The target is a YlxR domain-containing protein from Bacillota.

Target sequence: MKQKKIPLRMCLGCKEMKPKRELIRVVKNNEGEISIDLVGKKPGRGAYICRSADCLEQAIKAKRLEKAFETTIDMDIYNILKNQLEENDE

Starting nanobody, numbered sequentially along the chain: QVQLQESGGGLVQAGGSLRLSCTTSGRTGNIFYLSWFRQAPGEEREFVGAITWYTGNTYYADSVKGRFTISRDNAKNTFYLQMNSLKTEDTAVYYCAALEAYGNYPRPEKYDYWGQGTQVTVSS

Here is the predicted structure of the unmutated complex.
């Protein structure tokens, strides 16, 4: 029986290491563009948050995306993330 | 998949006004910007203006500031370009477009979805 190693990343909300597939990836590319990376293949610096409203709220309160990307984070980015939690909650 | 469809193009005299519409449909949950671009024959596609999906902030090219206004009607899934004080140099095919990334909204090569375009002709 062969087990696959599942990559772990830290959630910016709860600060726990989680399997990458359980997280939403936000990416900042080398041109400074920020997007939601649904496939996991976009080039750039990745930041990860659990698919959980509690984790997203904690990341917002503590400004964790701002710190990870070293830039201001527009509210539209947080609104898109909230929408992704609702669409992908199943 | 986001689908975009422009309407409202036509012939108008210089100094006149015209309103373009762009209807949005499909999975719009990752859209950061809805924007208008235009392209005159032999020219590159030019940024006209943008509106942010959730906050509704607007941005305009210098050539149209004070003359063009972007607005949105969420109930109709439609956003608009109100063009006033039209000049002959505003003659172009106008495109609506949607961008699924934050930043670089004036760069047409970054846009993910495009409409088919609508002709605006401003006569002297």
């Amino acid at each position: 029986m062969k087990q696959k190693k599942i990559p772990l990343r830290m959630c910016l909300g709860c600060k726990e290491m989680k399997p990458k597939r359980e997280l939403i990836r936000v990416v900042k590319n080398n041109e400074g563009e920020i997007s939601i990376d649904l496939v996991g293949k976009k080039p750039g610096r990745g930041a990860y948050i659990c698919r959980s409203a509690d984790c997203l709220e904690q990341a917002i309160k503590a400004k964790r995306l701002e710190k990870a990307f070293e830039t201001t984070i527009d509210m539209d980015i947080y609104n898109i993330l909230k929408n992704q939690l609702e669409e992908n909650d199943e | 998949q986001v689908q975009l469809q422009e309407s409202g193009g036509g012939l108008v005299q210089a100094g006149g006004s015209l309103r373009l519409s762009c209807t949005t449909s499909g999975r719009t949950g990752n859209i950061f910007y809805l924007s208008w671009f235009r392209q005159a024959p032999g020219e590159e596609r030019e940024f006209v203006g943008a509106i942010t999906w959730y906050t509704g902030n607007t941005y305009y090219a210098d050539s149209v500031k004070g003359r063009f206004t972007i607005s949105r009607d969420n109930a109709k899934n439609t956003f608009y370009l109100q063009m006033n004080s039209l000049k002959t140099e505003d003659t172009a095919v106008y495109y609506c477009a949607a961008l699924e990334a934050y930043g670089n909204y004036p760069r047409p090569e970054k846009y993910d979805y495009w409409g088919q375009g609508t002709q605006v002709t401003v006569s002297s």

All structures and changes in binding described here are computed predictions, not laboratory measurements.

## Y105L

What happens when Y105L replaces a tyrosine in the binder's CDR3 with leucine?

Predicted binding is much weaker, and the starting design is kept. Y105 has no stable contact with the target, yet the mutant cannot be placed on it reliably. The contacts do not explain the loss.

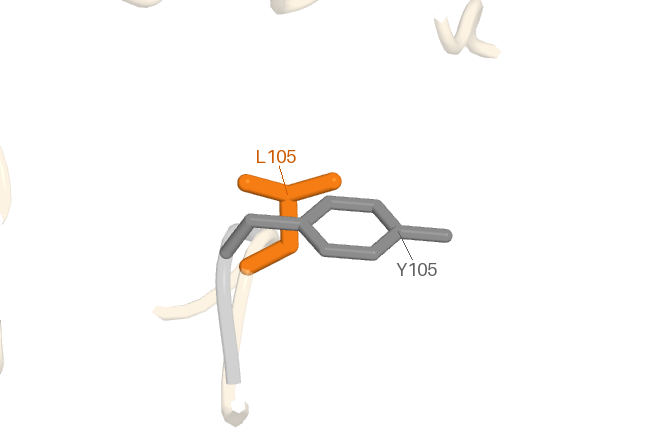
Y105L, with the old side chain in gray and the new in orange; target residues, blue in close-ups, are too distant to appear here. Here and below, any dashes link polar atoms that lie close in one sampled model; the description keeps to bonds found in a majority of the models.

## Y54K

How does a lysine fare in CDR2, as Y54K?

The calculation strongly disfavors it. Y54 lies against target N79 and I80, and its backbone hydrogen-bonds to target D76. The mutant has no reliable binding position, perhaps because a flexible, charged chain covers this helix less well than an aromatic ring.

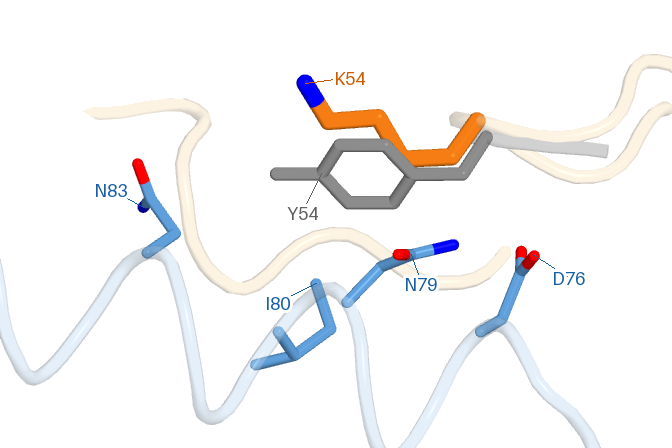
Y54K, overlaid on the earlier design's pose, with target D76, N79, I80 and N83.

## N30M

What does N30M do in CDR1?

Predicted affinity rises, making this the best design so far. N30 hydrogen-bonds to target Q84, whereas methionine reaches target I36 and L38. Covering these nonpolar side chains seems to outweigh losing both that bond and another between the binder's G29 backbone and target N83.

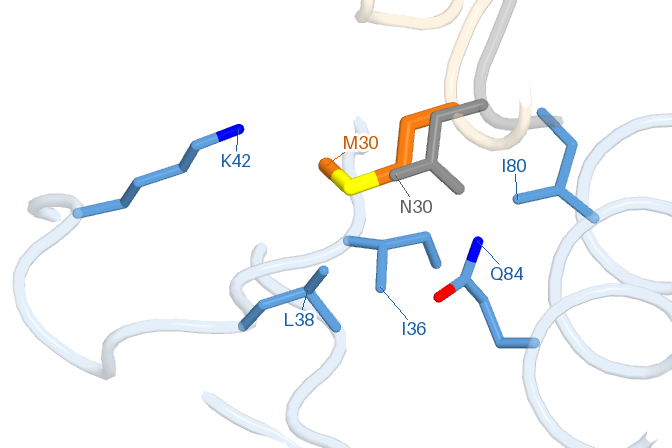
N30M with target I36, L38, K42, I80 and Q84.

## K110N

What follows when K110N removes a positive charge from CDR3?

This mutant is expected to be a far weaker binder and is dropped. K110 forms salt bridges with target E31 and E33 and rests against E33. With asparagine, no dependable complex emerges, so it is unclear whether the lost charge, the lost packing or something else is responsible.

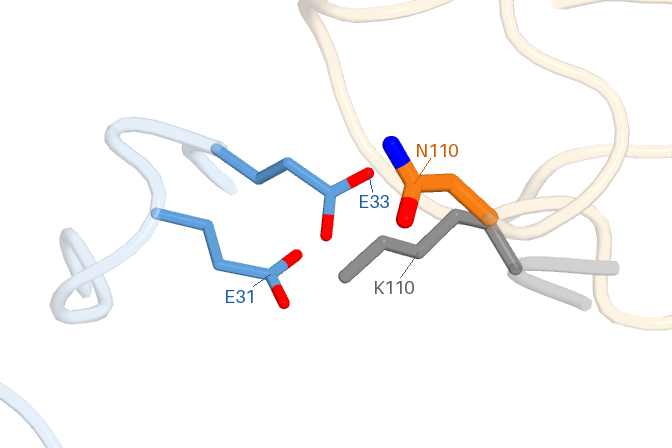
K110N with target E31 and E33.

## T55N

Does T55N, an exchange of polar residues in CDR2, make a difference?

Yes, predicted binding is weaker, so threonine stays. T55 touches target D76 and hydrogen-bonds to it through both backbone and side chain. Asparagine keeps only the side-chain bond. The missing backbone bond is a likely cost, despite a new contact between binder M30 and target Q84.

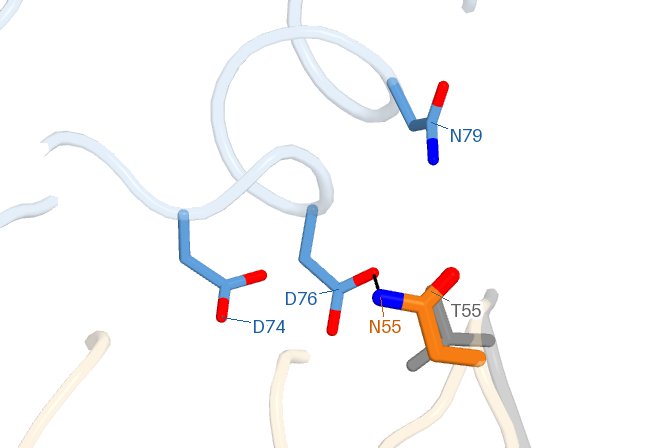
T55N with target D74, D76 and N79.

## T55S

What about T55S at the same position?

It is favored by the calculation and joins N30M in the best design so far. Serine gives up threonine's packing against target D76 but preserves both hydrogen bonds. A small hydroxyl side chain appears to suit this carboxylate, with no need for the methyl group.

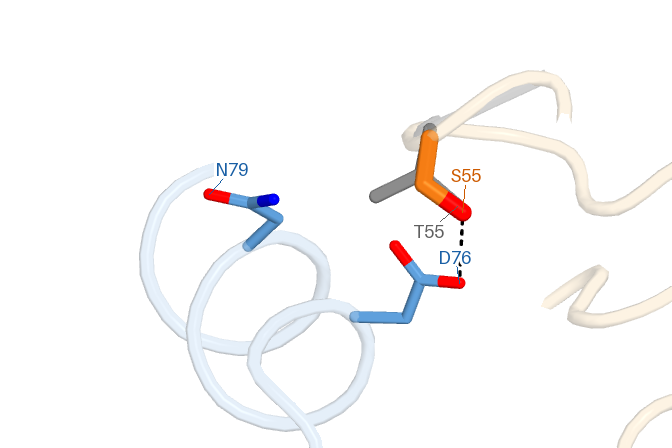
T55S with target D76 and N79.

## R107K

What is the effect of R107K, which conserves a charge in CDR3?

Predicted affinity is essentially unchanged, and arginine is retained. In this design R107 only grazes target E31, and lysine makes no lasting contact, so little seems to be at stake.

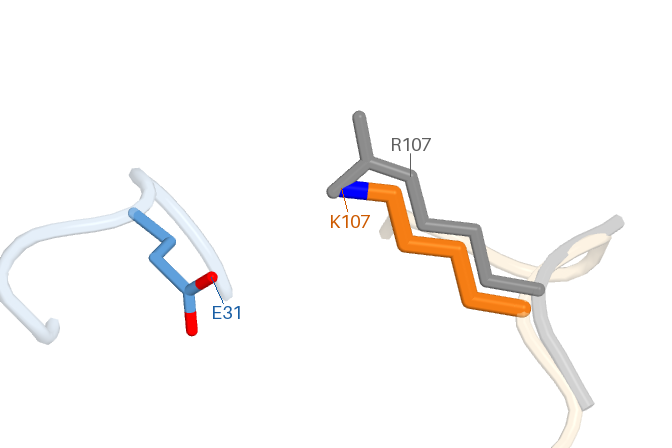
R107K with target E31.

## Y54R

How does CDR2 respond to Y54R?

Predicted affinity falls, and tyrosine stays. Arginine still meets target N79 but loses I80, and the binder's G29 backbone loses a hydrogen bond to target Q84. As with lysine, a charged chain is probably a poor partner for the nonpolar I80.

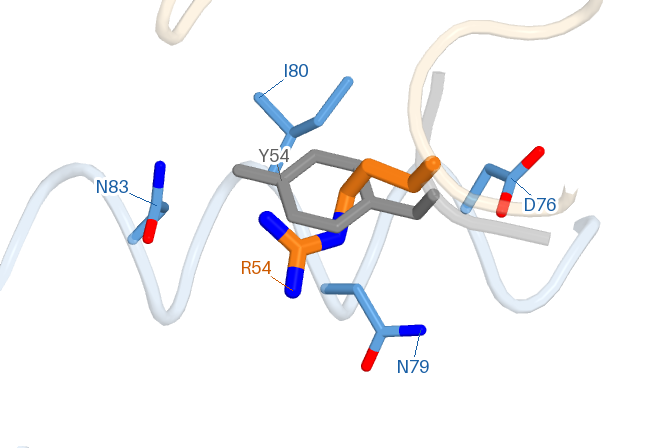
Y54R with target D76, N79, I80 and N83.

## N104P

What comes of putting proline into CDR3 with N104P?

Predicted binding stays about the same, and the substitution is not adopted. N104 both lies against target E33 and hydrogen-bonds to it. Proline keeps only the packing, which suggests that the bond is dispensable.

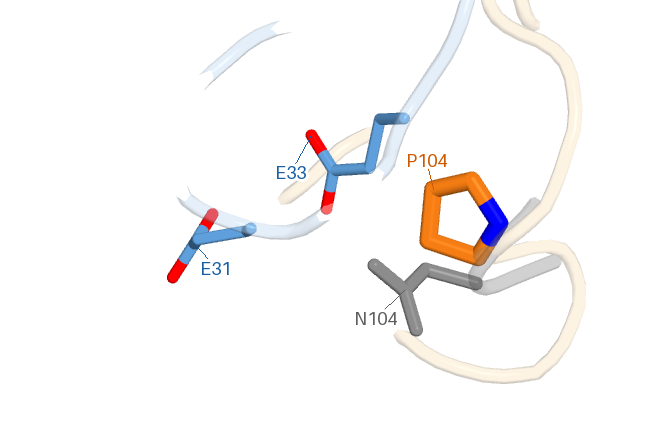
N104P with target E31 and E33.

## N104R

And if the substitution there is N104R?

Predicted binding is far weaker, so asparagine remains. Arginine still touches target E33, but its hydrogen bond goes to the backbone of target E31, and no salt bridge forms. The bond from binder G29 to target Q84 also disappears. The long side chain may shift the binder without gaining anything from the nearby acids.

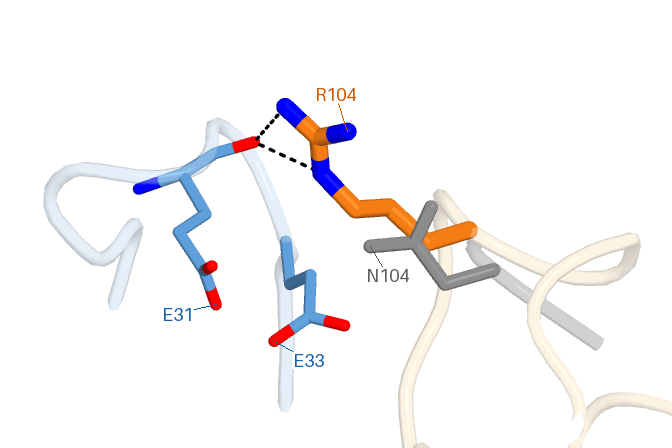
N104R with target E31 and E33.

## Y102Q

What happens when Y102Q trades a CDR3 ring for an amide?

Predicted affinity rises sharply, and the best design so far becomes N30M+T55S+Y102Q. Like tyrosine, glutamine pairs backbone to backbone with target I34 and nestles against I34, D74 and I77. In place of tyrosine's hydrogen bond to D74, it bonds to the target backbone at T72 and D74. An amide can both donate and accept hydrogen bonds, which probably suits this exposed main chain.

Elsewhere, binder F32 gains contact with target D74, and the backbones of binder W53 and Y54 bond to target D76. The whole binder may sit better, although its G29 loses the bond to target Q84.

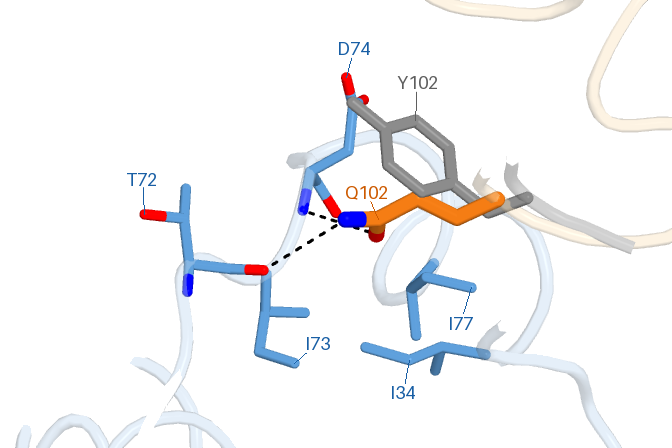
Y102Q with target I34, T72, I73, D74 and I77.

## L99S

Does L99S, which puts a small polar residue in CDR3, change anything?

The calculation shows no real preference, and leucine is kept. Neither side chain engages the target consistently, which fits the neutral result.

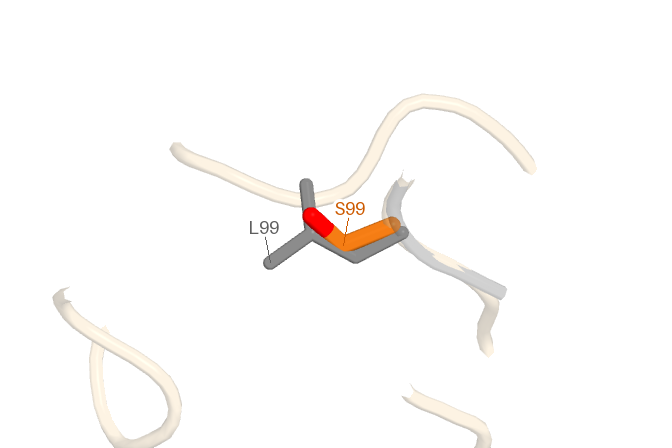
L99S, with no target residue near enough to show.

## Y54R with Q102

How does Y54R fare now that the binder carries Q102?

It is strongly disfavored by the calculation and is again dropped. Arginine keeps the backbone bond to target D76 and contacts with N79, I80 and N83, but no longer lies against D76. Binder F32 also loses target I80, and binder W53 loses its bond to D76. The tyrosine ring may help seat its neighbors on the helix.

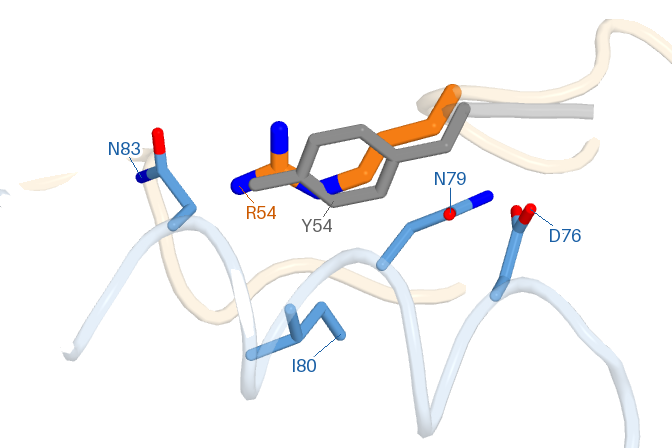
Y54R with target D76, N79, I80 and N83.

## M30N

What if M30N restores the original CDR1 residue?

The mutant is expected to be a weaker binder, so methionine stays. M30 now touches target I36, L38 and Q84, while asparagine offers only a hydrogen bond to Q84. This supports the idea that nonpolar packing is worth more here.

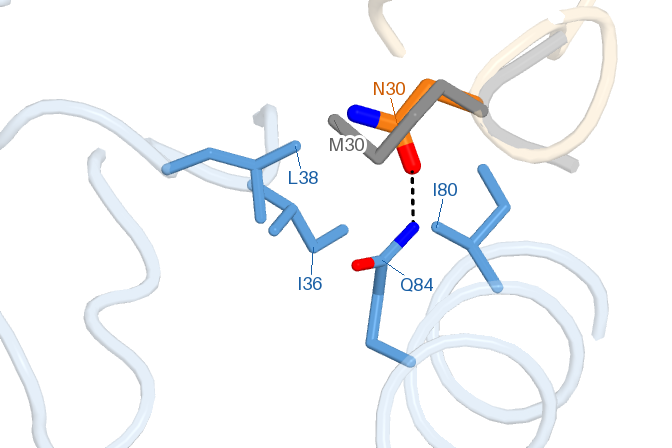
M30N with target I36, L38, I80 and Q84.

## Y105N

How does asparagine compare with tyrosine in the CDR3 mutant Y105N?

Predicted affinity holds about level, and tyrosine is retained. Neither residue makes a stable target contact. The ring thus seems unnecessary in this design, and the loss with Y105L, made in the starting design, remains unexplained.

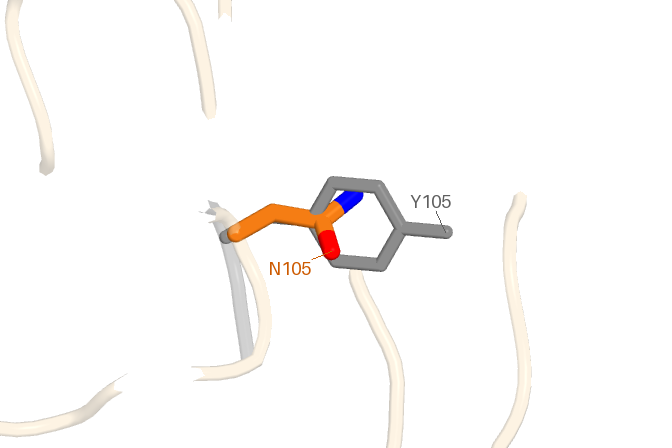
Y105N, with no target residue close enough to draw.

## P106S

What does replacing a rigid CDR3 proline do, as in P106S?

Predicted binding is much the same, and the substitution is left out. Neither residue has a persistent partner on the target. The backbone bond from binder W53 to target D76 disappears at no evident cost.

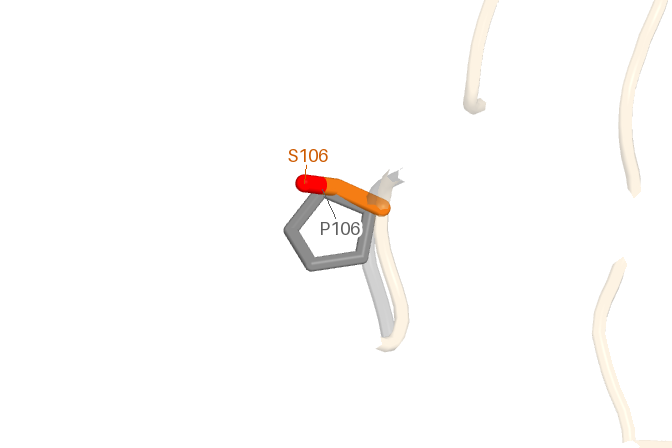
P106S, with no target residue within drawing range.

## K110V

What is the result of K110V, which places a nonpolar residue in CDR3?

The mutant is expected to bind about equally well, and lysine is kept. Valine loses the salt bridges to target E31 and E33 but still rests against E33. Binder N104 loses its packing on E33, and binder W53 its bond to target D76.

The charge therefore looks dispensable here. Valine may supply packing that asparagine could not, but K110N was made before T55S and Y102Q, so the two are not directly comparable.

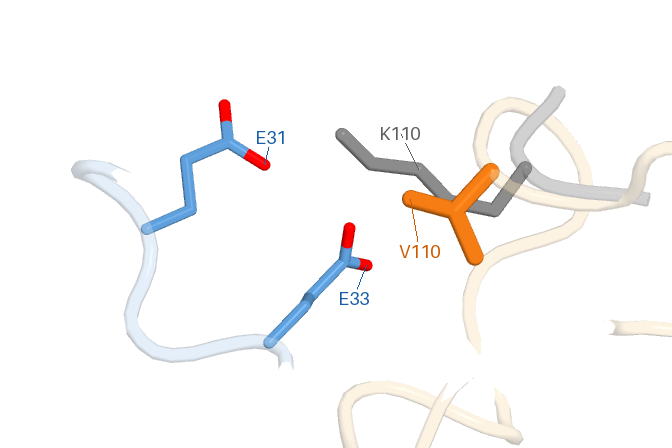
K110V with target E31 and E33.

## M30L

How does a branched side chain fare in CDR1, with M30L?

Predicted affinity hardly moves, and methionine remains. Leucine touches the same target residues, I36, L38 and Q84, though binder W53 loses its bond to target D76. Nonpolar bulk seems to matter more than methionine itself.

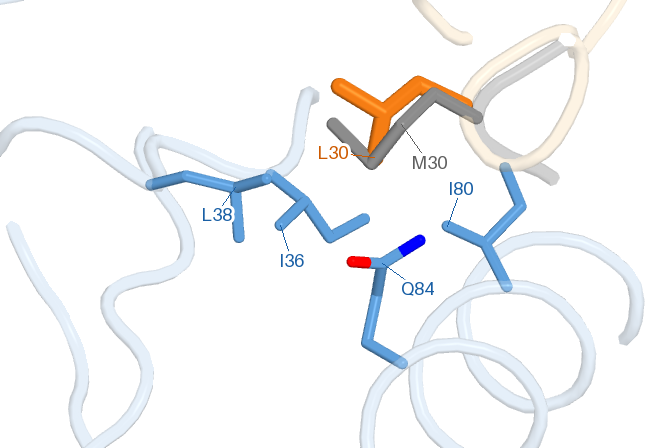
M30L with target I36, L38, I80 and Q84.

## G29M

What happens when G29M adds a side chain to CDR1?

Predicted binding is weaker, and glycine stays. G29 only brushes target I80, N83 and Q84. Methionine reaches target E87, and binder Y54 gains a hydrogen bond to target N83. These gains do not explain the decline; the loop may need glycine's small size or flexibility.

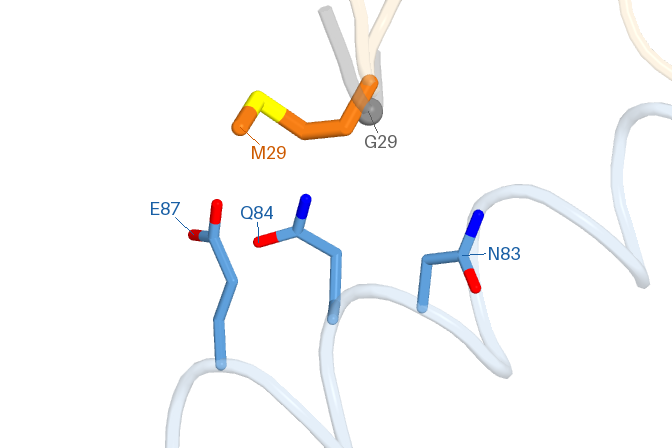
G29M with target N83, Q84 and E87.

## The resulting design

Which design comes out best overall?

It is N30M+T55S+Y102Q, which has a confidently modelled interface and much stronger predicted binding than the starting nanobody.

Final sequence: QVQLQESGGGLVQAGGSLRLSCTTSGRTGMIFYLSWFRQAPGEEREFVGAITWYSGNTYYADSVKGRFTISRDNAKNTFYLQMNSLKTEDTAVYYCAALEAQGNYPRPEKYDYWGQGTQVTVSS

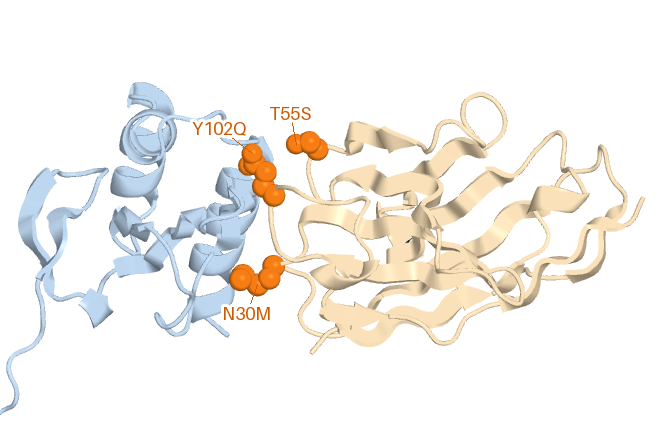
The final complex, with the target in pale blue, the binder in pale orange and side chains that differ from the start as orange spheres.

## What the target wants

What do the predictions favor in a binder?

They favor hydrogen bonds to the target's backbone and to its D76, supported by nonpolar packing. The largest gain comes from glutamine at binder position 102, bonding to the main chain of target I34, T72 and D74. In CDR2, the backbone of residues 53 to 55 holds target D76, with serine preferred at 55. Tyrosine at 54, alongside binder F32, covers the target helix around I80. Binder position 30 does best with methionine or leucine against target I36 and L38.

Binder N104, R107 and K110 meet target E31 and E33, but each tolerates a substitution that removes its contact or polar bond there. The predictions argue against lysine or arginine at binder position 54, asparagine at 30 or 55, arginine at 104 and methionine in place of G29. Y105L and K110N are also best avoided, although each was tested only in an early design.